Tuning a nanobody against a rhodanese domain-containing protein

The target is a rhodanese domain-containing protein: MPSPVSEVPAAPSDIALQHFSRRLTFETDCSDVHASQQAGEVDFVLVDVRGPLAYERGHVPGAINIPTRSLTAQSLAAYPKTTLFVVYCAGPHCNGANKAAVRLATLGYPVKEMIGGVMGWLDEGFRLTGLVERVADTAVSCDC

The starting nanobody, numbered sequentially along its chain: EVQLVESGGGLVQAGGSLRLSCVASGIISEYRYMAWYRQPPGNERDWVATIISRNAKYADSVKGRFTVSRDNAKNTLYLQMNSLEPEDTATYYCWDGKDQIWGQGTLVTVSS

Predicted starting complex, target first:
């Protein structure tokens, strides 16, 4: 009998290639963001889309805070349309980063999500900046 | 809140060079998005250059002639302008993306 994993067959490889290649155009991860920062090769604007209180308590180093509701044509007017935004929220259980990405794409900006958010950042063992530093073994408040 | 002060503007002949400085009133993270804009007389403010860390991007009209750089120890952003043309005449502004703060500007006049 097939295991629970193989009970539903995998997609044909050409379908899988299209699916997973497309995901790479929407997403980056905490390790890639961190590696980019360590190499001094940051060519994107990292955006924490959580509320200002959550941001002040602890955020990814180098991130700016623009809550999703504040992503408007007017508030972003000084950013060139070619600016790559990378958005994140608290973690994989929050769709705030997806909602923010929709807003940015609607405004015509290139955008990716940093998957894992603050939780993923801490799970990698990376440090936050702000009033309280957290490690991967502490609870992360979700304020999206 | 960071405050920004530009300097280094002046009158220069076409083909000449100038270096603009933008001094921040506080410590600037190397990851902070900083930019130069310019406003030609009677026109809107136009994007010139952007820098994050060591990664710089330029408007097509200045590519190859202008170089943006930063000195994090001095909290200073620079714009090196070479091969200046009369069309480069403008007030040049520094902009900080985090706090979305503009400097007061420095006038560059390029004579033909």
């Amino acid at each position: 009998m097939p295991s629970p994993v193989s009970e539903v067959p995998a997609a044909p490889s050409d379908i899988a290639l299209q699916h997973f290649s497309r995901r790479l155009t929407f997403e980056t991860d905490c390790s890639d963001v961190h590696a980019s920062q360590q190499a001094g090769e940051v060519d994107f604007v990292l955006v924490d889309v959580r509320g200002p209180l959550a941001y002040e308590r602890g955020h990814v180093p180098g991130a700016i805070n623009i809550p999703t509701r504040s992503l408007t044509a007017q508030s972003l007017a000084a950013y060139p349309k070619t600016t790559l935004f990378v958005v994140y929220c608290a973690g994989p259980h929050c769709n705030g980063a997806n909602k923010a990405a929709v807003r940015l794409a609607t405004l015509g900006y290139p955008v990716k999500e940093m998957i894992g958010g603050v939780m993923g950042w801490l799970d990698e063992g990376f440090r936050l900046t702000g009033l309280v530093e957290r490690v991967a073994d502490t609870a992360v408040s979700c304020d999206c | 809140e960071v405050q920004l002060v530009e300097s280094g503007g002046g009158l220069v002949q076409a083909g000449g060079s100038l270096r603009l400085s933008c001094v921040a009133s506080g410590i600037i993270s190397e990851y902070r998005y900083m930019a130069w804009y310019r406003q030609p007389p009677g026109n809107e403010r136009d994007w010139v250059a952007t820098i994050i860390s060591r990664n710089a991007k330029y408007a097509d009209s200045v590519k190859g002639r202008f170089t943006v750089s930063r000195d994090n120890a001095k909290n200073t952003l620079y714009l090196q302008m070479n091969s200046l043309e009369p069309e480069d005449t403008a007030t040049y502004y520094c902009w900080d993306g985090k706090d979305q703060i503009w400097g007061q500007g420095t006038l560059v006049t390029v004579s033909s």

Every structure and binding outcome here is a computed prediction, and none has been measured.

The first variant carries Q100K, in the binder's CDR3 loop, where Gln100 only grazes target Ser75. With this swap, predicted binding is about preserved, and the starting design remains the current lead. Lys100 brushes target Ile66, Ser75 and Tyr79 without settling against any of them, so one long, polar side chain seems able to stand in for another.

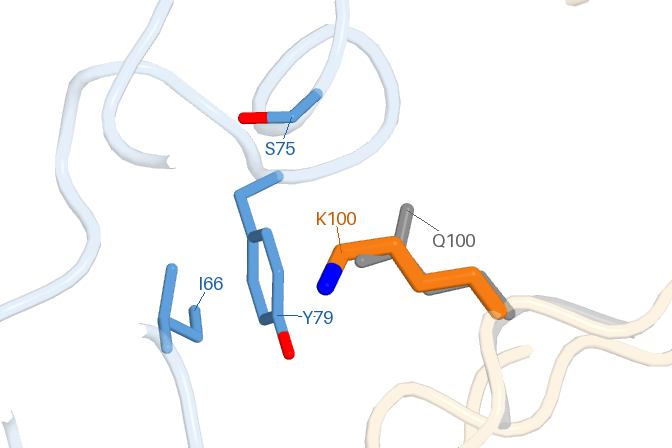
Q100K with target Ile66, Ser75 and Tyr79, showing the old side chain in gray, the new one in orange and target residues in blue. Throughout, dashed lines are the polar contacts of just the one model drawn; the description keeps to bonds found in a majority of the models.

Next is I52V in CDR2, where the binder's Ile52 rests against target Val42 and Phe44. This variant is predicted to bind more weakly than the current lead. It has no reliable modelled pose, so its contacts are unknown. Valine is one carbon smaller, and may fall short of the hydrophobic surface that isoleucine reaches.

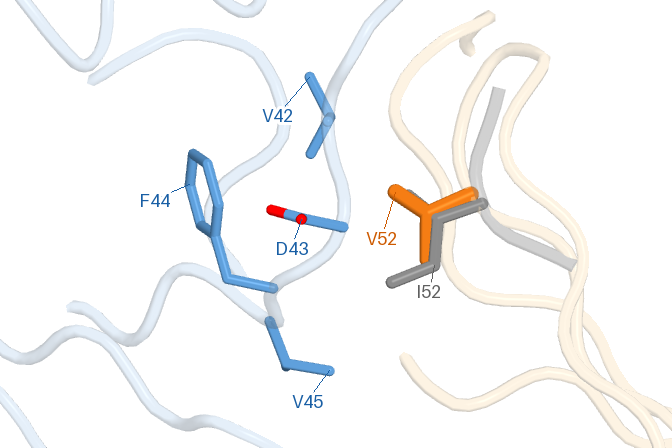
I52V with target Val42, Asp43, Phe44 and Val45.

G97S adds a side chain to CDR3 at Gly97, whose backbone hydrogen-bonds to target Tyr79. The variant is expected to associate far less readily than the current lead, and it cannot be placed on the target with confidence. Glycine fits tight spaces and allows unusual backbone angles, and either property could matter here.

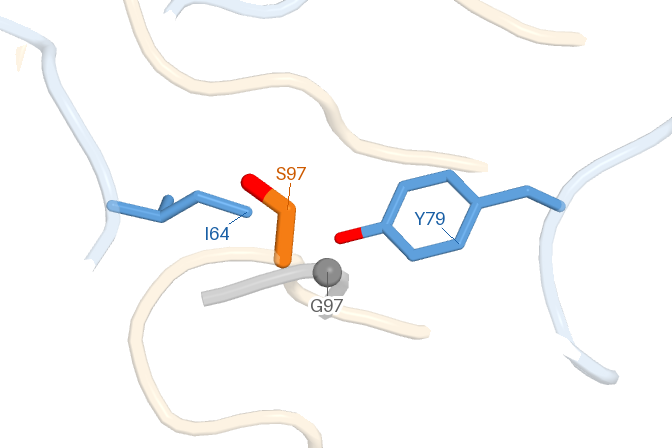
G97S with target Ile64 and Tyr79.

In CDR1, Y33K replaces a tyrosine that lies against target Val45 and Tyr79. The prediction is that this variant probably binds far less strongly than the current lead. No dependable pose emerges. A likely reason is that lysine brings a charge to a largely nonpolar patch, where little would repay the cost of shedding its water.

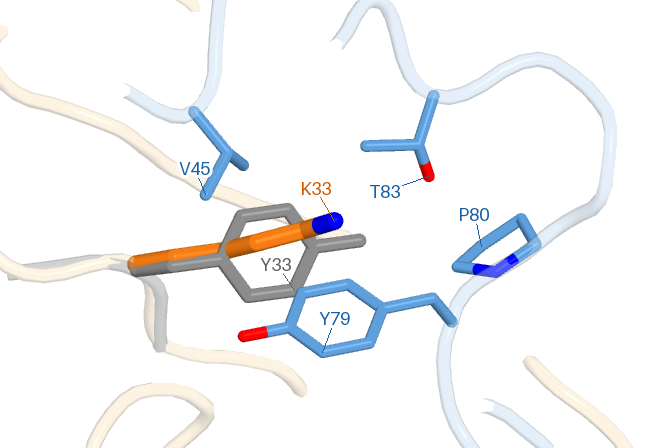
Y33K, laid onto the earlier design's pose, with target Val45, Tyr79, Pro80 and Thr83.

G97P returns to the binder's Gly97 and its backbone hydrogen bond with target Tyr79. From what the model says, the swap likely diminishes binding greatly, and the arrangement of the complex becomes uncertain. Proline restricts the backbone and has no amide hydrogen to donate. Since serine also fares badly, crowding or a changed loop shape is the more general explanation.

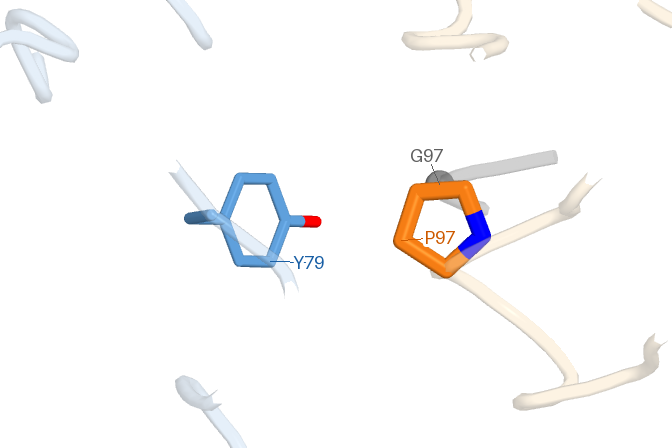
G97P with target Tyr79.

S29D changes a CDR1 serine that has no stable contact with the target. Predicted binding is enhanced, and this variant becomes the current lead. Asp29 makes no lasting contact either, so the contacts do not explain the gain. An effect on loop shape or overall charge is possible.

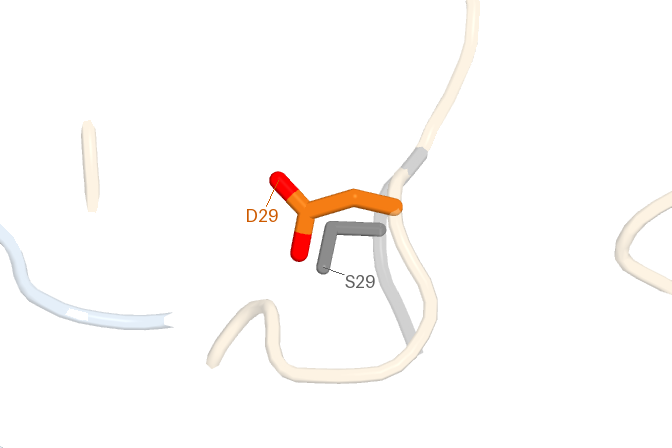
S29D, with no target residue near enough to draw.

The following variant pairs S53T with G97P. In the current lead, the binder's Ser53 lies against target Gly40, and its Gly97 backbone bonds to target Tyr79. This binder is predicted to bind far more weakly, and it has no trustworthy pose. G97P was already very costly alone and could account for the whole loss, so we learn little about Thr53.

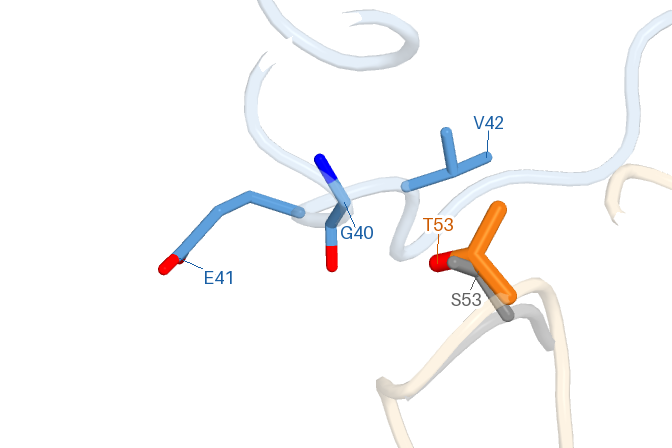
S53T with target Gly40, Glu41 and Val42.

N55Y puts an aromatic ring in CDR2, where Asn55 hydrogen-bonds to the backbone of target Gly40 and Val42 and touches Glu41 and Val42. The variant is expected to associate less readily than the current lead. Tyr55 lies along target Glu41, Val42 and Asp43 but makes neither hydrogen bond. Elsewhere, binder Ile52 trades target Phe44 for Val45, and binder Tyr33 gains packing and a hydrogen bond with target Thr83. The bulky ring may disturb the fit of CDR2 against this target loop.

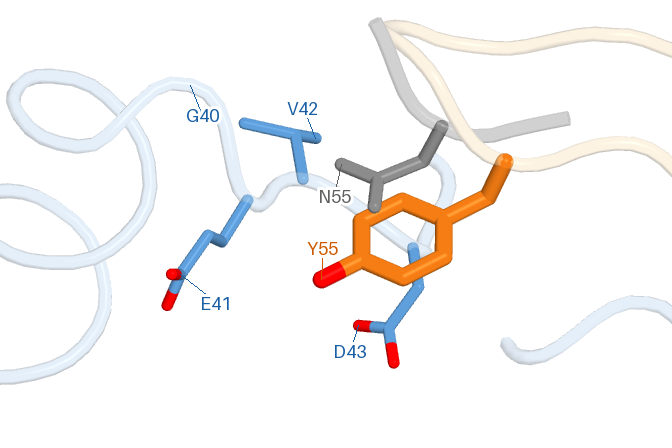
N55Y with target Gly40, Glu41, Val42 and Asp43.

Y33L revisits the binder tyrosine that sits against target Val45 and Tyr79. By prediction, this variant probably binds far more strongly, and it becomes the current lead, carrying S29D with it. Leu33 keeps both partners. Binder Ser53 now touches target Val42 while binder Asn55 leaves it, and binder Lys57 gains a hydrogen bond to the backbone of target Thr82. Taken with the lysine result, this suggests that the patch suits a compact hydrophobic side chain, which may also let CDR2 settle better.

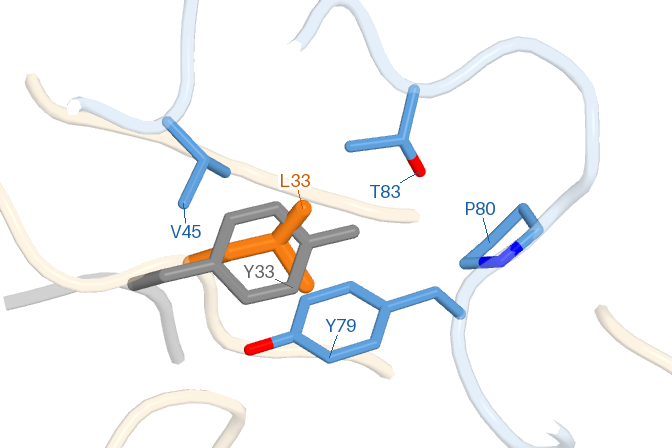
Y33L with target Val45, Tyr79, Pro80 and Thr83.

Q100T alters the binder's Gln100, which in the current lead hydrogen-bonds to the backbone of target Ser75. According to the model, the swap likely diminishes binding by a wide margin. Thr100 has no consistent partner, and three other binder residues let go of the target: Lys57 of Thr82, Lys98 of Ile64 and Trp102 of Ala78. New contacts from binder Asp29, Arg32 and Tyr37, to target Gly62, Ile64 and Ala78 respectively, do not compensate. Lysine was tolerated here in the starting design, so threonine's short, branched shape may be the difficulty.

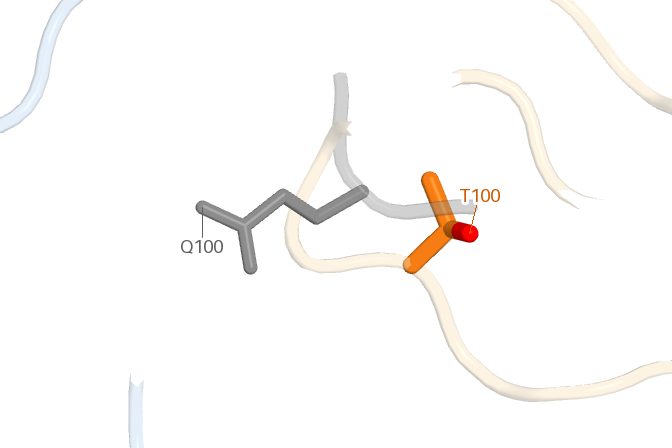
Q100T, with the old binder laid onto the new pose and no target residue near enough to draw.

Y31F and G97T come together. The binder's Tyr31 touches target Gln37, Val42, Pro61 and Gly62, while its Gly97 backbone bonds to target Tyr79. Predicted binding is sharply diminished relative to the current lead. Phe31 keeps those partners except Pro61, and Thr97 both presses on Tyr79 and hydrogen-bonds to it. Binder Ser53 loses target Val42, and binder Lys57 loses its bond to target Thr82. The earlier swaps at position 97 cast suspicion on threonine, but removing the tyrosine hydroxyl may contribute too.

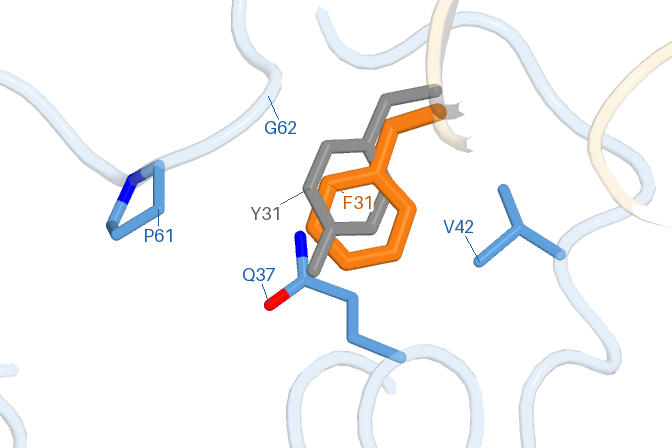
Y31F with target Gln37, Val42, Pro61 and Gly62.

T50F and N55S both fall in CDR2, where Thr50 touches target Pro80 and Asn55 now touches target Asp43. This binder is predicted to bind more strongly than the current lead and takes its place, so both swaps carry forward. Phe50 and Ser55 keep the same partners, and binder Leu33 gains target Thr83. Aromatic rings often stack well on proline, and a small polar serine may suit the loop where tyrosine fared worse. Neither swap is tested alone, so the credit cannot be divided.

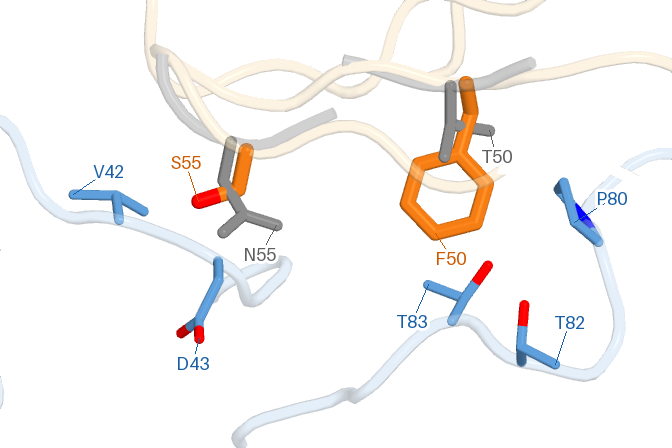
N55S and T50F with target Val42, Asp43, Pro80, Thr82 and Thr83.

In CDR3, W95F is combined with G97A. The binder's Trp95 covers target Ala78 and Tyr79, beside the backbone bond from Gly97 to that tyrosine. The variant is expected to associate far less readily than the current lead. Phe95 reaches only Ala78, which binder Trp102 no longer touches. Ala97 keeps the backbone bond and also leans on Tyr79. The smaller ring, the added methyl group or both could be responsible, and keeping a hydrogen bond evidently does not guarantee a good fit.

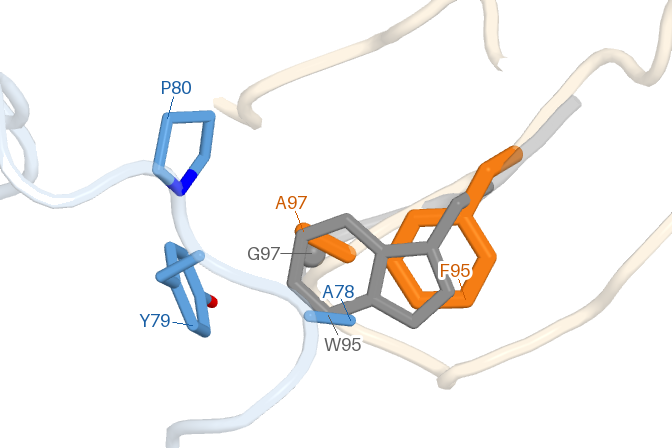
W95F and G97A with target Ala78, Tyr79 and Pro80.

L33E replaces the binder leucine that now nestles among target Val45, Pro80 and Thr83. In the model, this variant probably binds far less strongly than the current lead, and no convincing pose is found. With lysine and glutamate both faring badly, the likely lesson is that this mostly nonpolar patch resists burying a charge of either sign.

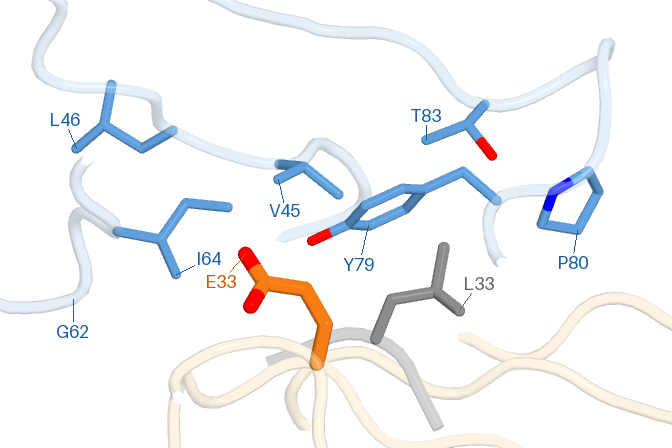
L33E with target residues including Val45, Tyr79, Pro80 and Thr83.

K98G removes a CDR3 side chain that rests on target Ile64. From what the model says, it likely has little effect on binding, and the current lead stays. Gly98 only skims Ile64, while binder Gln100 gains contact with target Tyr79. Either the lysine contributes little or the new contact offsets its loss.

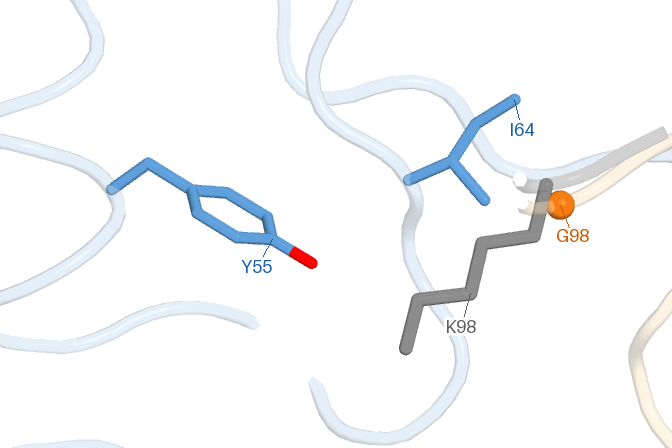
K98G with target Tyr55 and Ile64.

F50M exchanges the binder's ring against target Pro80 for a flexible, sulfur-containing chain. Predicted binding is roughly preserved, and the current lead keeps Phe50. Met50 touches Pro80 and also reaches target Thr82, which suggests that a sizeable hydrophobic group serves here whether or not it is aromatic.

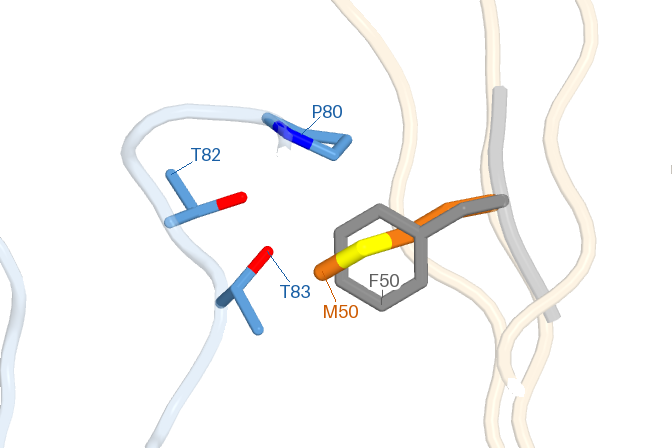
F50M with target Pro80, Thr82 and Thr83.

I52L moves the branch point of the binder's Ile52, which now lies against target Val42, Asp43 and Phe44. This variant is predicted to bind more weakly than the current lead. Leu52 keeps Asp43 and Phe44 but trades Val42 for target Val45. Valine and leucine are both hydrophobic and both fall short, so the site appears to prefer isoleucine's particular shape.

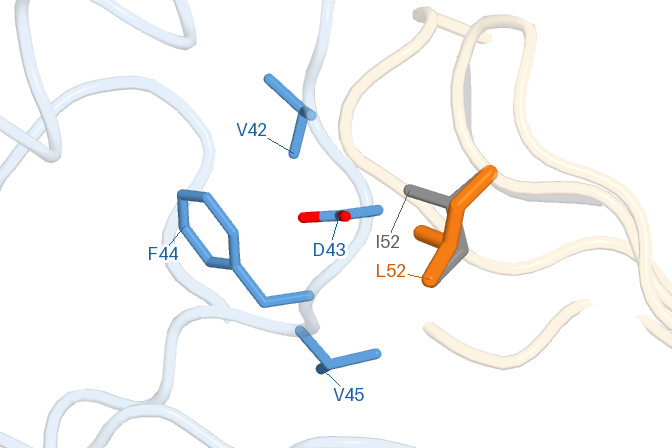
I52L with target Val42, Asp43, Phe44 and Val45.

The best design overall carries S29D, Y33L, T50F and N55S. It is predicted to bind far better than the starting nanobody, and its interface is modelled with confidence.

Its sequence is: EVQLVESGGGLVQAGGSLRLSCVASGIIDEYRLMAWYRQPPGNERDWVAFIISRSAKYADSVKGRFTVSRDNAKNTLYLQMNSLEPEDTATYYCWDGKDQIWGQGTLVTVSS

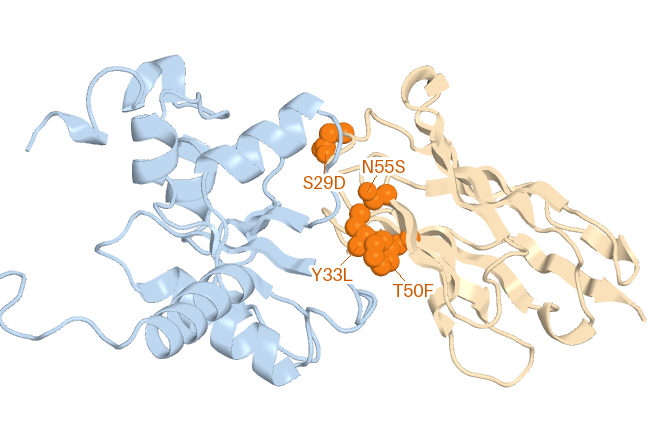
The whole final complex, with the target in pale blue, the binder in pale orange and the side chains changed by S29D, Y33L, T50F and N55S as orange spheres.

The predictions favor a binder that covers the target's nonpolar surface around Val45, Pro80 and Thr83 with well-fitted hydrophobic side chains. Leucine at binder position 33 gives the clearest gain, and either charge there is best avoided. At position 50, phenylalanine and methionine serve about equally against target Pro80, which framework Trp47 also touches.

Along the target loop from Ala39 to Phe44, the predictions favor isoleucine at binder position 52 and a small polar residue over tyrosine at 55. Binder Ser53 and Arg54 hydrogen-bond to this loop's backbone, and Tyr31 lies against its Val42. Binder Lys57 adds a bond to the backbone of target Thr82. Aspartate is preferred to serine at binder position 29, for reasons the contacts do not reveal.

Around target Ala78 and Tyr79, the predictions favor keeping the binder's Gly97, since every variant with a side chain there does far worse. Trp95 is prudent to keep, although it is never changed alone, and framework Tyr37 and Trp102 also meet target Ala78. Position 98 tolerates losing its side chain, whereas position 100 appears to want a long polar residue that can reach target Ser75, with short, branched threonine best avoided.